Improving a nanobody against POP5

The target is ribonuclease P/MRP protein subunit POP5 from Pleistophoridae.

Target sequence: MATKKVRYVIFKIESGNNTLLKMSDASLLNIFRDQMYEMYGSFGMMHFHNVCLTLFLLHNQIIVLKVPRAIKNEICSAMQQCKSIAGRNVTFNAIMAKSSIKRVRAYLKEKFEKEERLRGQR

Starting nanobody, numbered sequentially along the chain: QVQLQESGGGLVMTGGSLRLSCAVSGRTDSTNIMAWFRQAPGKEREFVSGMFWGSGTTYSADSVKDRFTISRDKTKNTVYLQMNSLKPEDTAVYYCAANTNDFPKNPRTESEYDYWGQGTQVTVSS

Predicted complex (target, then binder):
Amino acid sequence: MATKKVRYVIFKIESGNNTLLKMSDASLLNIFRDQMYEMYGSFGMMHFHNVCLTLFLLHNQIIVLKVPRAIKNEICSAMQQCKSIAGRNVTFNAIMAKSSIKRVRAYLKEKFEKEERLRGQR
Amino acid sequence: QVQLQESGGGLVMTGGSLRLSCAVSGRTDSTNIMAWFRQAPGKEREFVSGMFWGSGTTYSADSVKDRFTISRDKTKNTVYLQMNSLKPEDTAVYYCAANTNDFPKNPRTESEYDYWGQGTQVTVSS
Repeated sequence: MATKKVRYVIFKIESGNNTLLKMSDASLLNIFRDQMYEMYGSFGMMHFHNVCLTLFLLHNQIIVLKVPRAIKNEICSAMQQCKSIAGRNVTFNAIMAKSSIKRVRAYLKEKFEKEERLRGQR
Repeated sequence: QVQLQESGGGLVMTGGSLRLSCAVSGRTDSTNIMAWFRQAPGKEREFVSGMFWGSGTTYSADSVKDRFTISRDKTKNTVYLQMNSLKPEDTAVYYCAANTNDFPKNPRTESEYDYWGQGTQVTVSS
């Protein structure tokens, strides 16, 4: 079978001290790959090579992973079980999944515009 | 809207085997994870074994991972727990549970599961 369905999962990064998490895409993916191995063994490792970090919005502390649809729930569980990175308490919270990057961008645009409006109405 | 009914419990000798079944009915298309939990008298309900419904990926508590196997038959909408090398400490009421929410976070935690069966008793005698 050639074409596999994918999902774009949006995670919000939360740090315990409100400091921005600054990491390269490769470092984040290595941490996620190791988490998949920890939770699911070699099964997780084999499936992770199909995962791409599509967006890392550093200022907003948002990442978007392109994942095979068939393992979306495994990925969500594993990523949300991450507890610390380099000694810092860090949480990844899945907030939305979309079928295309275009729909992700539309969602994030509306989300950021709504947040801007609420700040202006204080 | 998901209904779960366990069966297959009973009395078994130490070292024996049992196979539990969980019949799943209702809106089975929305089920993301199926799991087994157990509760011994006077103890908290604890995670035993779980399966991501779509992929078939399994995960188990360390205490049972070499002895218990979760499986399924999609055509019968049934989840199984094969329990081998049973010990007296496995004595408990065993519950089937289902998660239907997106973005599962803590699949080993009972609060992640929306639907529960009534339980089936397993007693392992010396």

Every structure here is computed rather than measured, and each outcome comes from comparing predicted interfaces.

Trial 1. What happens when the binder has valine in place of Thr57 and glycine in place of Pro104? Thr57, in CDR2, lies against the target's Tyr40, Phe43 and Glu74 and hydrogen bonds to Glu74. Pro104, in CDR3, rests on target Asn73, and its backbone hydrogen bonds to target Ser77 and Gln80.

Result: The pair is predicted to destabilize the complex, so the starting design remains the current lead. Val57 keeps the same neighbours but cannot bond to Glu74, and Gly104 retains only the Gln80 bond. Elsewhere, contacts appear with target Met39 and Cys76, while binder Lys105 loses its bond to target Gln81. Unreplaced hydrogen bonds may explain the setback, though neither change can be singled out.

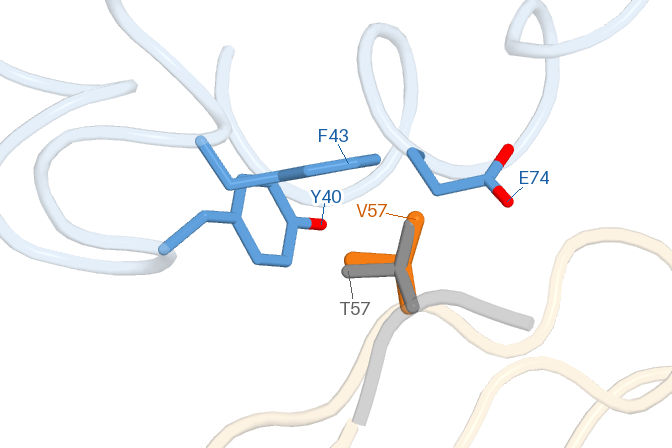
Valine in place of Thr57 beside target Tyr40, Phe43 and Glu74, with the old side chain gray, the new one orange and target residues blue. Only one of the repeated predictions is pictured each time, with dashes for its possible hydrogen bonds; the text follows the consensus of the predictions, so the two can differ.

Trial 2. How does the binder fare with tyrosine in place of Phe52 and glutamine in place of Phe103? Phe52, in CDR2, touches target Tyr40, Asn73, Glu74 and Ser77. Phe103, in CDR3, covers the target strand from Ala94 to Ala97 and bonds through its backbone to Gln80.

Result: These changes are predicted to destabilize the complex greatly and are dropped. The binder can no longer be placed reliably, so its new contacts are unknown. A polar amide probably suits the nonpolar strand poorly, but the added hydroxyl at position 52 could also contribute.

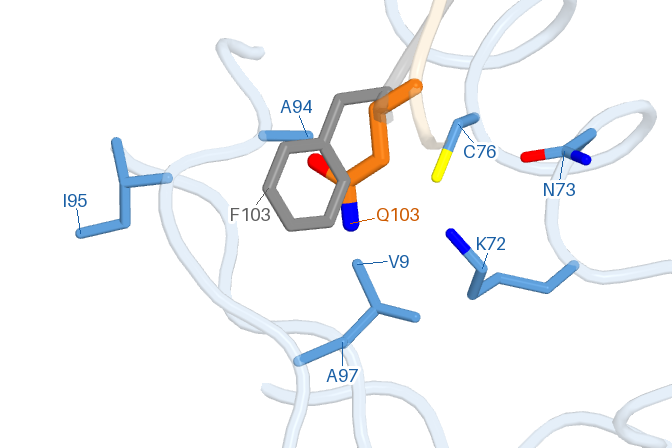
Glutamine in place of Phe103, laid onto the earlier design's pose, with target Val9, Lys72, Asn73, Cys76, Ala94, Ile95 and Ala97.

Trial 3. What does tyrosine in place of Pro104 do? This binder proline meets Asn73, Ser77 and Gln80, on successive turns of a target helix.

Result: A large destabilization is predicted, and proline stays. No dependable arrangement of the two chains emerges. A likely reason is that a bulky aromatic ring cannot fit where the loop's backbone runs so close to the helix.

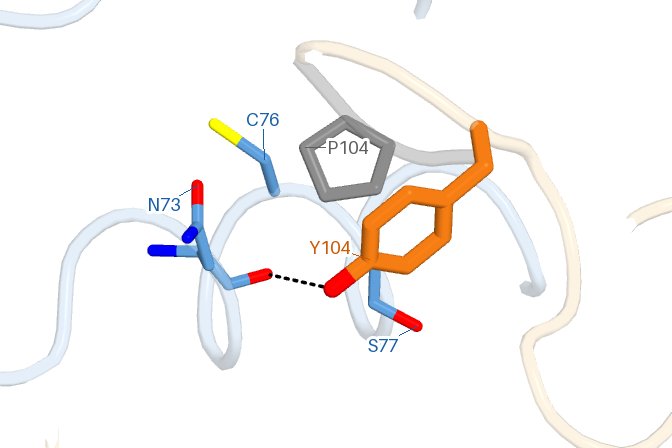
Tyrosine in place of Pro104, with target Asn73, Cys76 and Ser77.

Trial 4. What about glutamate in place of Pro104? A flexible, charged side chain replaces the binder ring that leans on target Asn73.

Result: Glutamate is predicted to destabilize the complex severely and is not kept. The modelled placement is too uncertain to read contacts from. Since two such different residues both fare badly, the loss of proline's compact shape and backbone restraint may be the common cause.

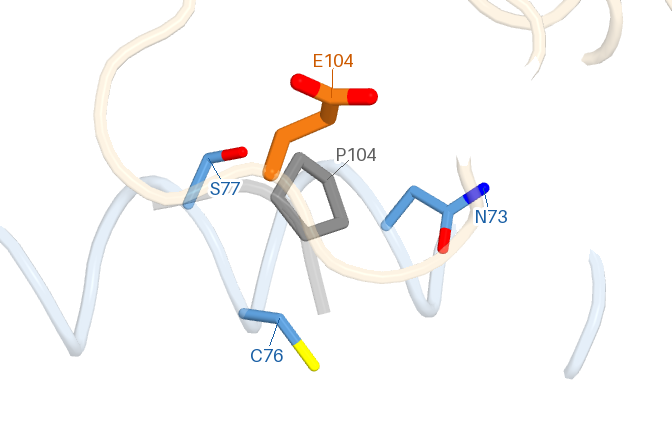
Glutamate in place of Pro104, with target Asn73, Cys76 and Ser77.

Trial 5. What follows from serine in place of Asn32 and valine in place of Phe103? Binder Asn32, in CDR1, touches and hydrogen bonds to target Asn73, while binder Phe103 spans target Ala94 to Ala97.

Result: Predicted stability is essentially unchanged, and the current lead stands. Ser32 only grazes Asn73. Val103 keeps Ala94, Met96 and the backbone bond to Gln80, gives up Ile95 and Ala97, and picks up target Cys76. A smaller hydrophobic residue seems tolerable here, although the two changes could be offsetting each other.

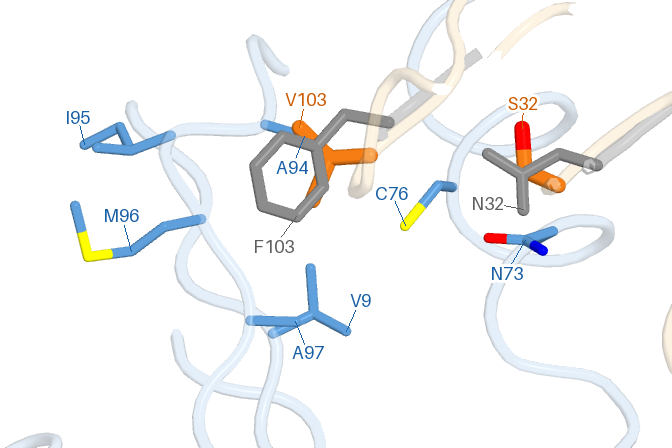
Valine in place of Phe103 and serine in place of Asn32, with target Val9, Asn73, Cys76 and Ala94 to Ala97.

Trial 6. How does the complex respond to arginine in place of Pro104, the binder residue that contacts target Asn73 and bonds to Ser77 and Gln80?

Result: The change is predicted to destabilize the complex sharply and is discarded. No trustworthy contacts can be assigned. Both charges have now done poorly, as has an aromatic ring, which suggests a need for proline's geometry more than any electrostatic preference.

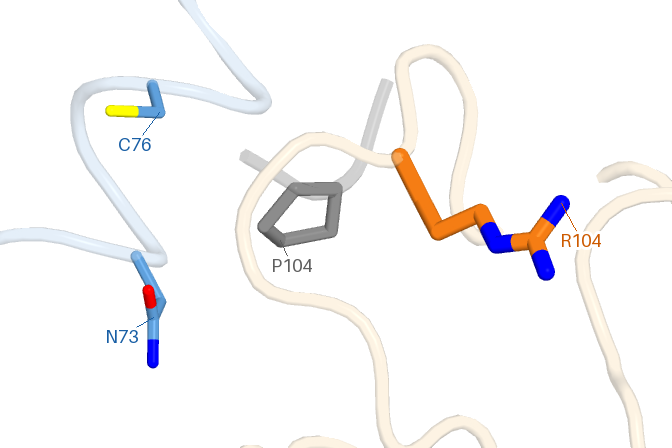
Arginine in place of Pro104, with target Asn73 and Cys76.

Trial 7. What is the effect of tryptophan in place of Asp102? This binder CDR3 residue makes only glancing contact with target Lys72.

Result: Tryptophan is predicted to destabilize the complex, so aspartate remains. The binder's position becomes uncertain, leaving no contacts to explain the loss. Removing a negative charge near the lysine, or crowding the loop with a large ring, could be responsible.

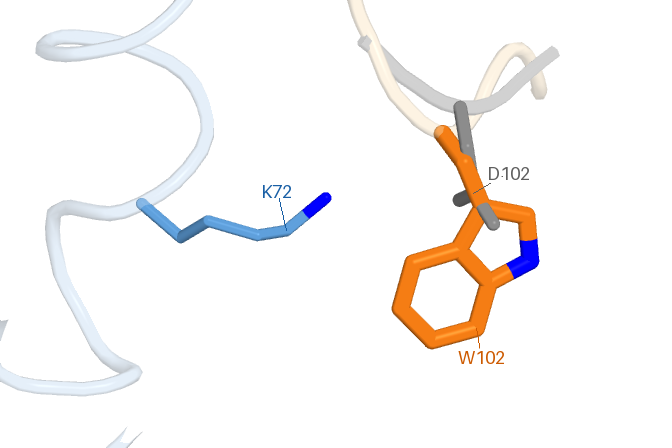
Tryptophan in place of Asp102, with target Lys72.

Trial 8. What happens with glycine in place of Pro104 and asparagine in place of Pro107? Both are in the binder's CDR3, where Pro104 meets target Asn73, Ser77 and Gln80, and Pro107 rests against Ser77.

Result: Together they are predicted to destabilize the complex greatly, and neither is kept. The chains settle into no reliable arrangement. Removing both prolines probably loosens the loop, though the share of each change is unknown.

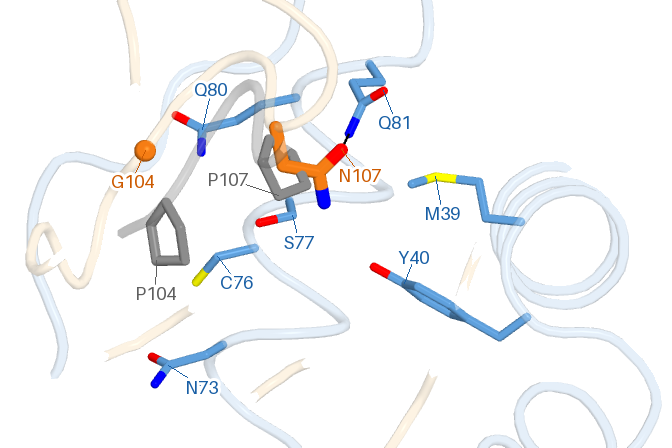
Glycine in place of Pro104 and asparagine in place of Pro107, with target Met39, Tyr40, Asn73, Cys76, Ser77, Gln80 and Gln81.

Trial 9. What does valine in place of Thr31 do? This binder CDR1 residue has no consistent contact with the target.

Result: Valine is predicted to stabilize the complex, and this design becomes the current lead. Val31 makes no lasting target contact either, but binder Tyr59 now touches target Tyr40. Exchanging a hydroxyl for a methyl group may subtly reposition the loops, though the contacts offer no direct explanation.

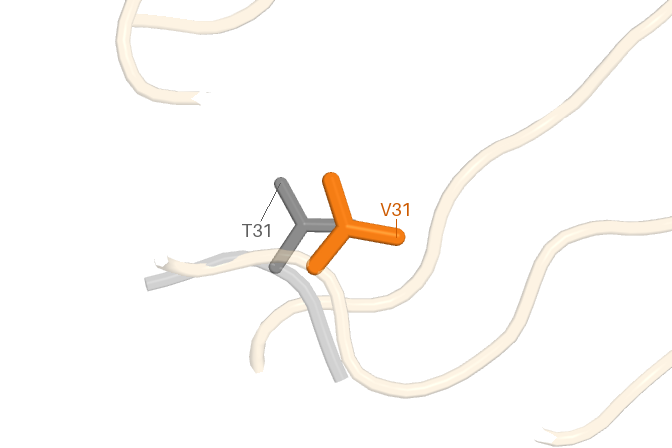
Valine in place of Thr31, with no target residue near enough to draw.

Trial 10. How does the current lead fare with asparagine in place of Phe52? Here the binder's ring lies against target Tyr40, Asn73 and Glu74.

Result: The complex is predicted to be destabilized, so phenylalanine stays. Asn52 reaches only Glu74. The small polar side chain apparently cannot bridge from Tyr40 to Asn73 as the broad ring does.

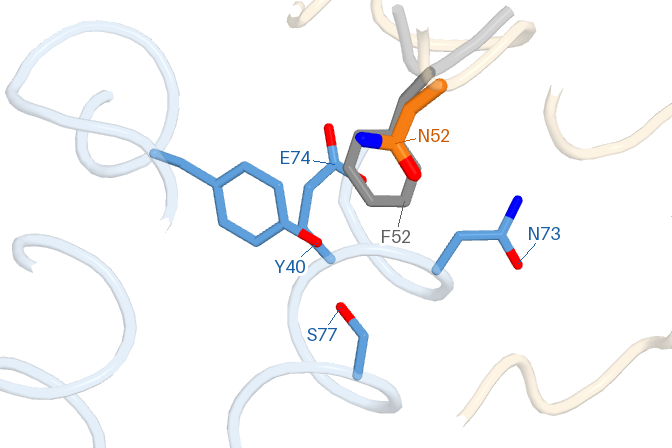
Asparagine in place of Phe52, with target Tyr40, Asn73, Glu74 and Ser77.

Trial 11. What comes of alanine in place of Ser55 and glycine in place of Pro107? Binder Ser55, in CDR2, hydrogen bonds to target Glu74, and binder Pro107 now touches target Met39 and Ser77.

Result: This combination is predicted to destabilize the complex and is set aside. Ala55 merely brushes target Phe43, Ala70, Ile71 and Glu74, and Gly107 has no persistent contact. Among other shifts, binder Phe103 and Pro104 lose their backbone bonds to Gln80 and Ser77 respectively, while binder Lys105 gains one to Ser77. The missing hydroxyl, a slacker CDR3 or both may be the cause.

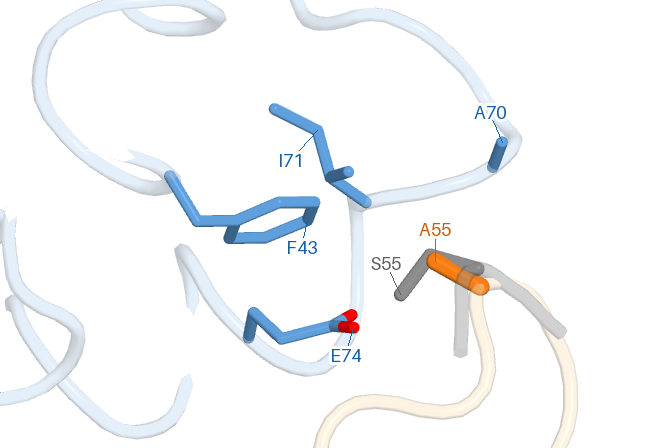
Alanine in place of Ser55, with target Phe43, Ala70, Ile71 and Glu74.

Trial 12. What happens with alanine in place of Thr57? The binder's threonine sits against target Tyr40, Phe43 and Glu74 and hydrogen bonds to the last.

Result: Alanine is predicted to destabilize the complex, leaving the current lead as it is. Ala57 touches only Phe43. Elsewhere contacts rearrange around target Ser77, binder Tyr59 leaves Tyr40, and binder Asn106 loses a bond to target Gln81. A lone methyl group probably covers too little of this aromatic patch.

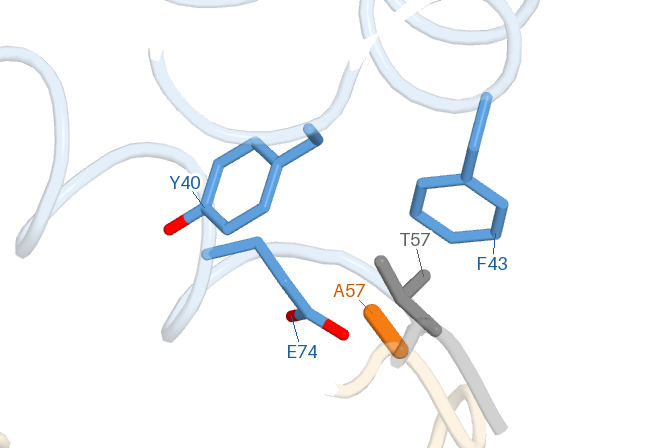
Alanine in place of Thr57, with target Tyr40, Phe43 and Glu74.

Trial 13. What about tyrosine in place of Thr57, the same binder residue facing target Tyr40, Phe43 and Glu74?

Result: The change is predicted to stabilize the complex and joins Val31 in the current lead. Tyr57 gives up Glu74 but lies against Tyr40 and Phe43 and hydrogen bonds to the backbone of target Met39. The same outlying contacts disappear as with alanine, so the difference likely lies at position 57 itself. An aromatic ring among aromatic neighbours, tipped with a hydroxyl, seems to more than repay the lost Glu74 bond.

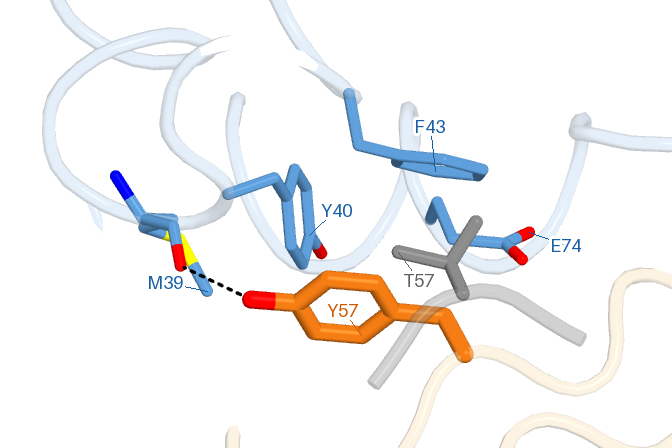
Tyrosine in place of Thr57, with target Met39, Tyr40, Phe43 and Glu74.

Trial 14. What follows from serine in place of Asn32 and glutamate in place of Asp102? Binder Asn32 touches and bonds to target Asn73, and binder Asp102 now makes a backbone hydrogen bond to target Lys72.

Result: The pair is predicted to stabilize the complex, and both changes are carried forward. Ser32 only skims Asn73 and Glu102 keeps the backbone bond, so the contacts do not explain the gain. The longer glutamate might place its charge better near Lys72, but neither change is tested alone.

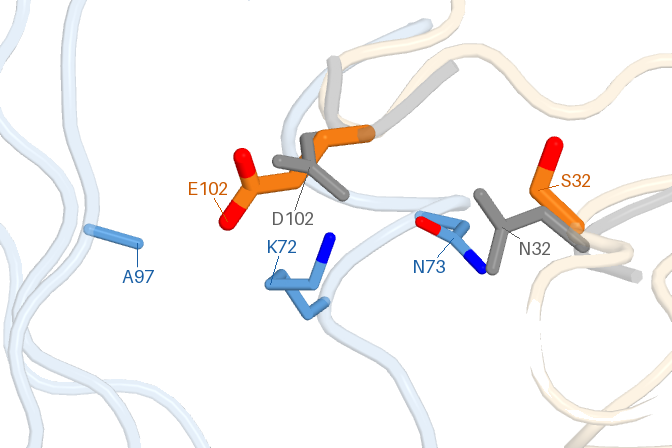
Glutamate in place of Asp102 and serine in place of Asn32, with target Lys72, Asn73 and Ala97.

Trial 15. What is the effect of aspartate in place of Ser32, the binder residue in faint contact with target Asn73?

Result: Aspartate is predicted to destabilize the complex, so serine is retained. Asp32 touches and hydrogen bonds to Asn73, while binder Phe103 loses a contact with target Cys76. The cost of partly burying a charge, or the disturbance at Phe103, may outweigh the new bond.

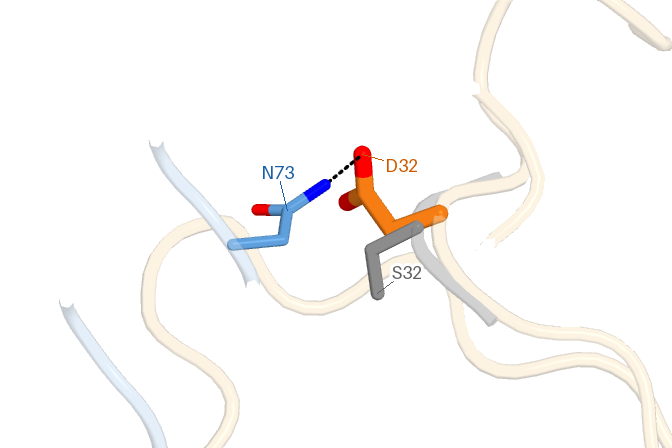
Aspartate in place of Ser32, with target Asn73.

Trial 16. What does valine in place of Thr100 do? This binder CDR3 residue does not consistently touch the target.

Result: The predicted stability of the complex stays about the same, and the change is not adopted. Val100 likewise has no regular target contact, which may be why a swap between similarly shaped residues matters little.

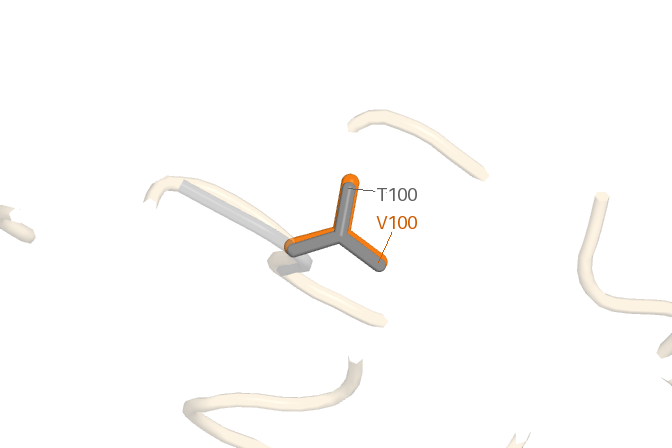
Valine in place of Thr100, with no target residue near enough to draw.

The best design overall is that of trial 14, carrying Val31, Ser32, Tyr57 and Glu102. Together these changes are predicted to stabilize the complex greatly relative to the start, and the interface is modelled with confidence.

Final sequence: QVQLQESGGGLVMTGGSLRLSCAVSGRTDSVSIMAWFRQAPGKEREFVSGMFWGSGYTYSADSVKDRFTISRDKTKNTVYLQMNSLKPEDTAVYYCAANTNEFPKNPRTESEYDYWGQGTQVTVSS

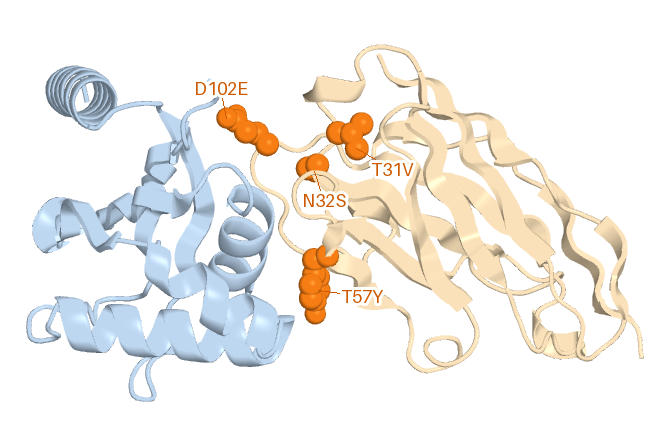
The whole final complex, with the target pale blue, the binder pale orange and side chains that differ from the start as orange spheres.

The predictions favor a binder that holds this target through CDR2 and CDR3. In CDR2 they favor aromatic rings, with Phe52 spanning target Tyr40, Asn73, Glu74 and Ser77, and Tyr57 against target Tyr40 and Phe43. The bond from Tyr57 to target Met39 is not seen in the final model, so the ring may be what counts. Between these residues, binder Ser55 offers a hydroxyl to target Glu74.

In CDR3 the predictions favor an acidic residue at 102 near target Lys72, a hydrophobic one at 103 against target Cys76 and the Ala94 to Ala97 strand, and most clearly proline at 104. The binder backbone from 103 to 105 supplies hydrogen bonds to target Ser77, Gln80 and Gln81. In CDR1, valine at 31 appears to help indirectly, and serine is preferred to aspartate at 32. The predictions argue against replacing Pro104, shrinking position 52 or 57, or putting tryptophan at 102. Glutamine at 103 and the loss of Ser55 or Pro107 also look unfavorable, though that evidence comes only from paired changes.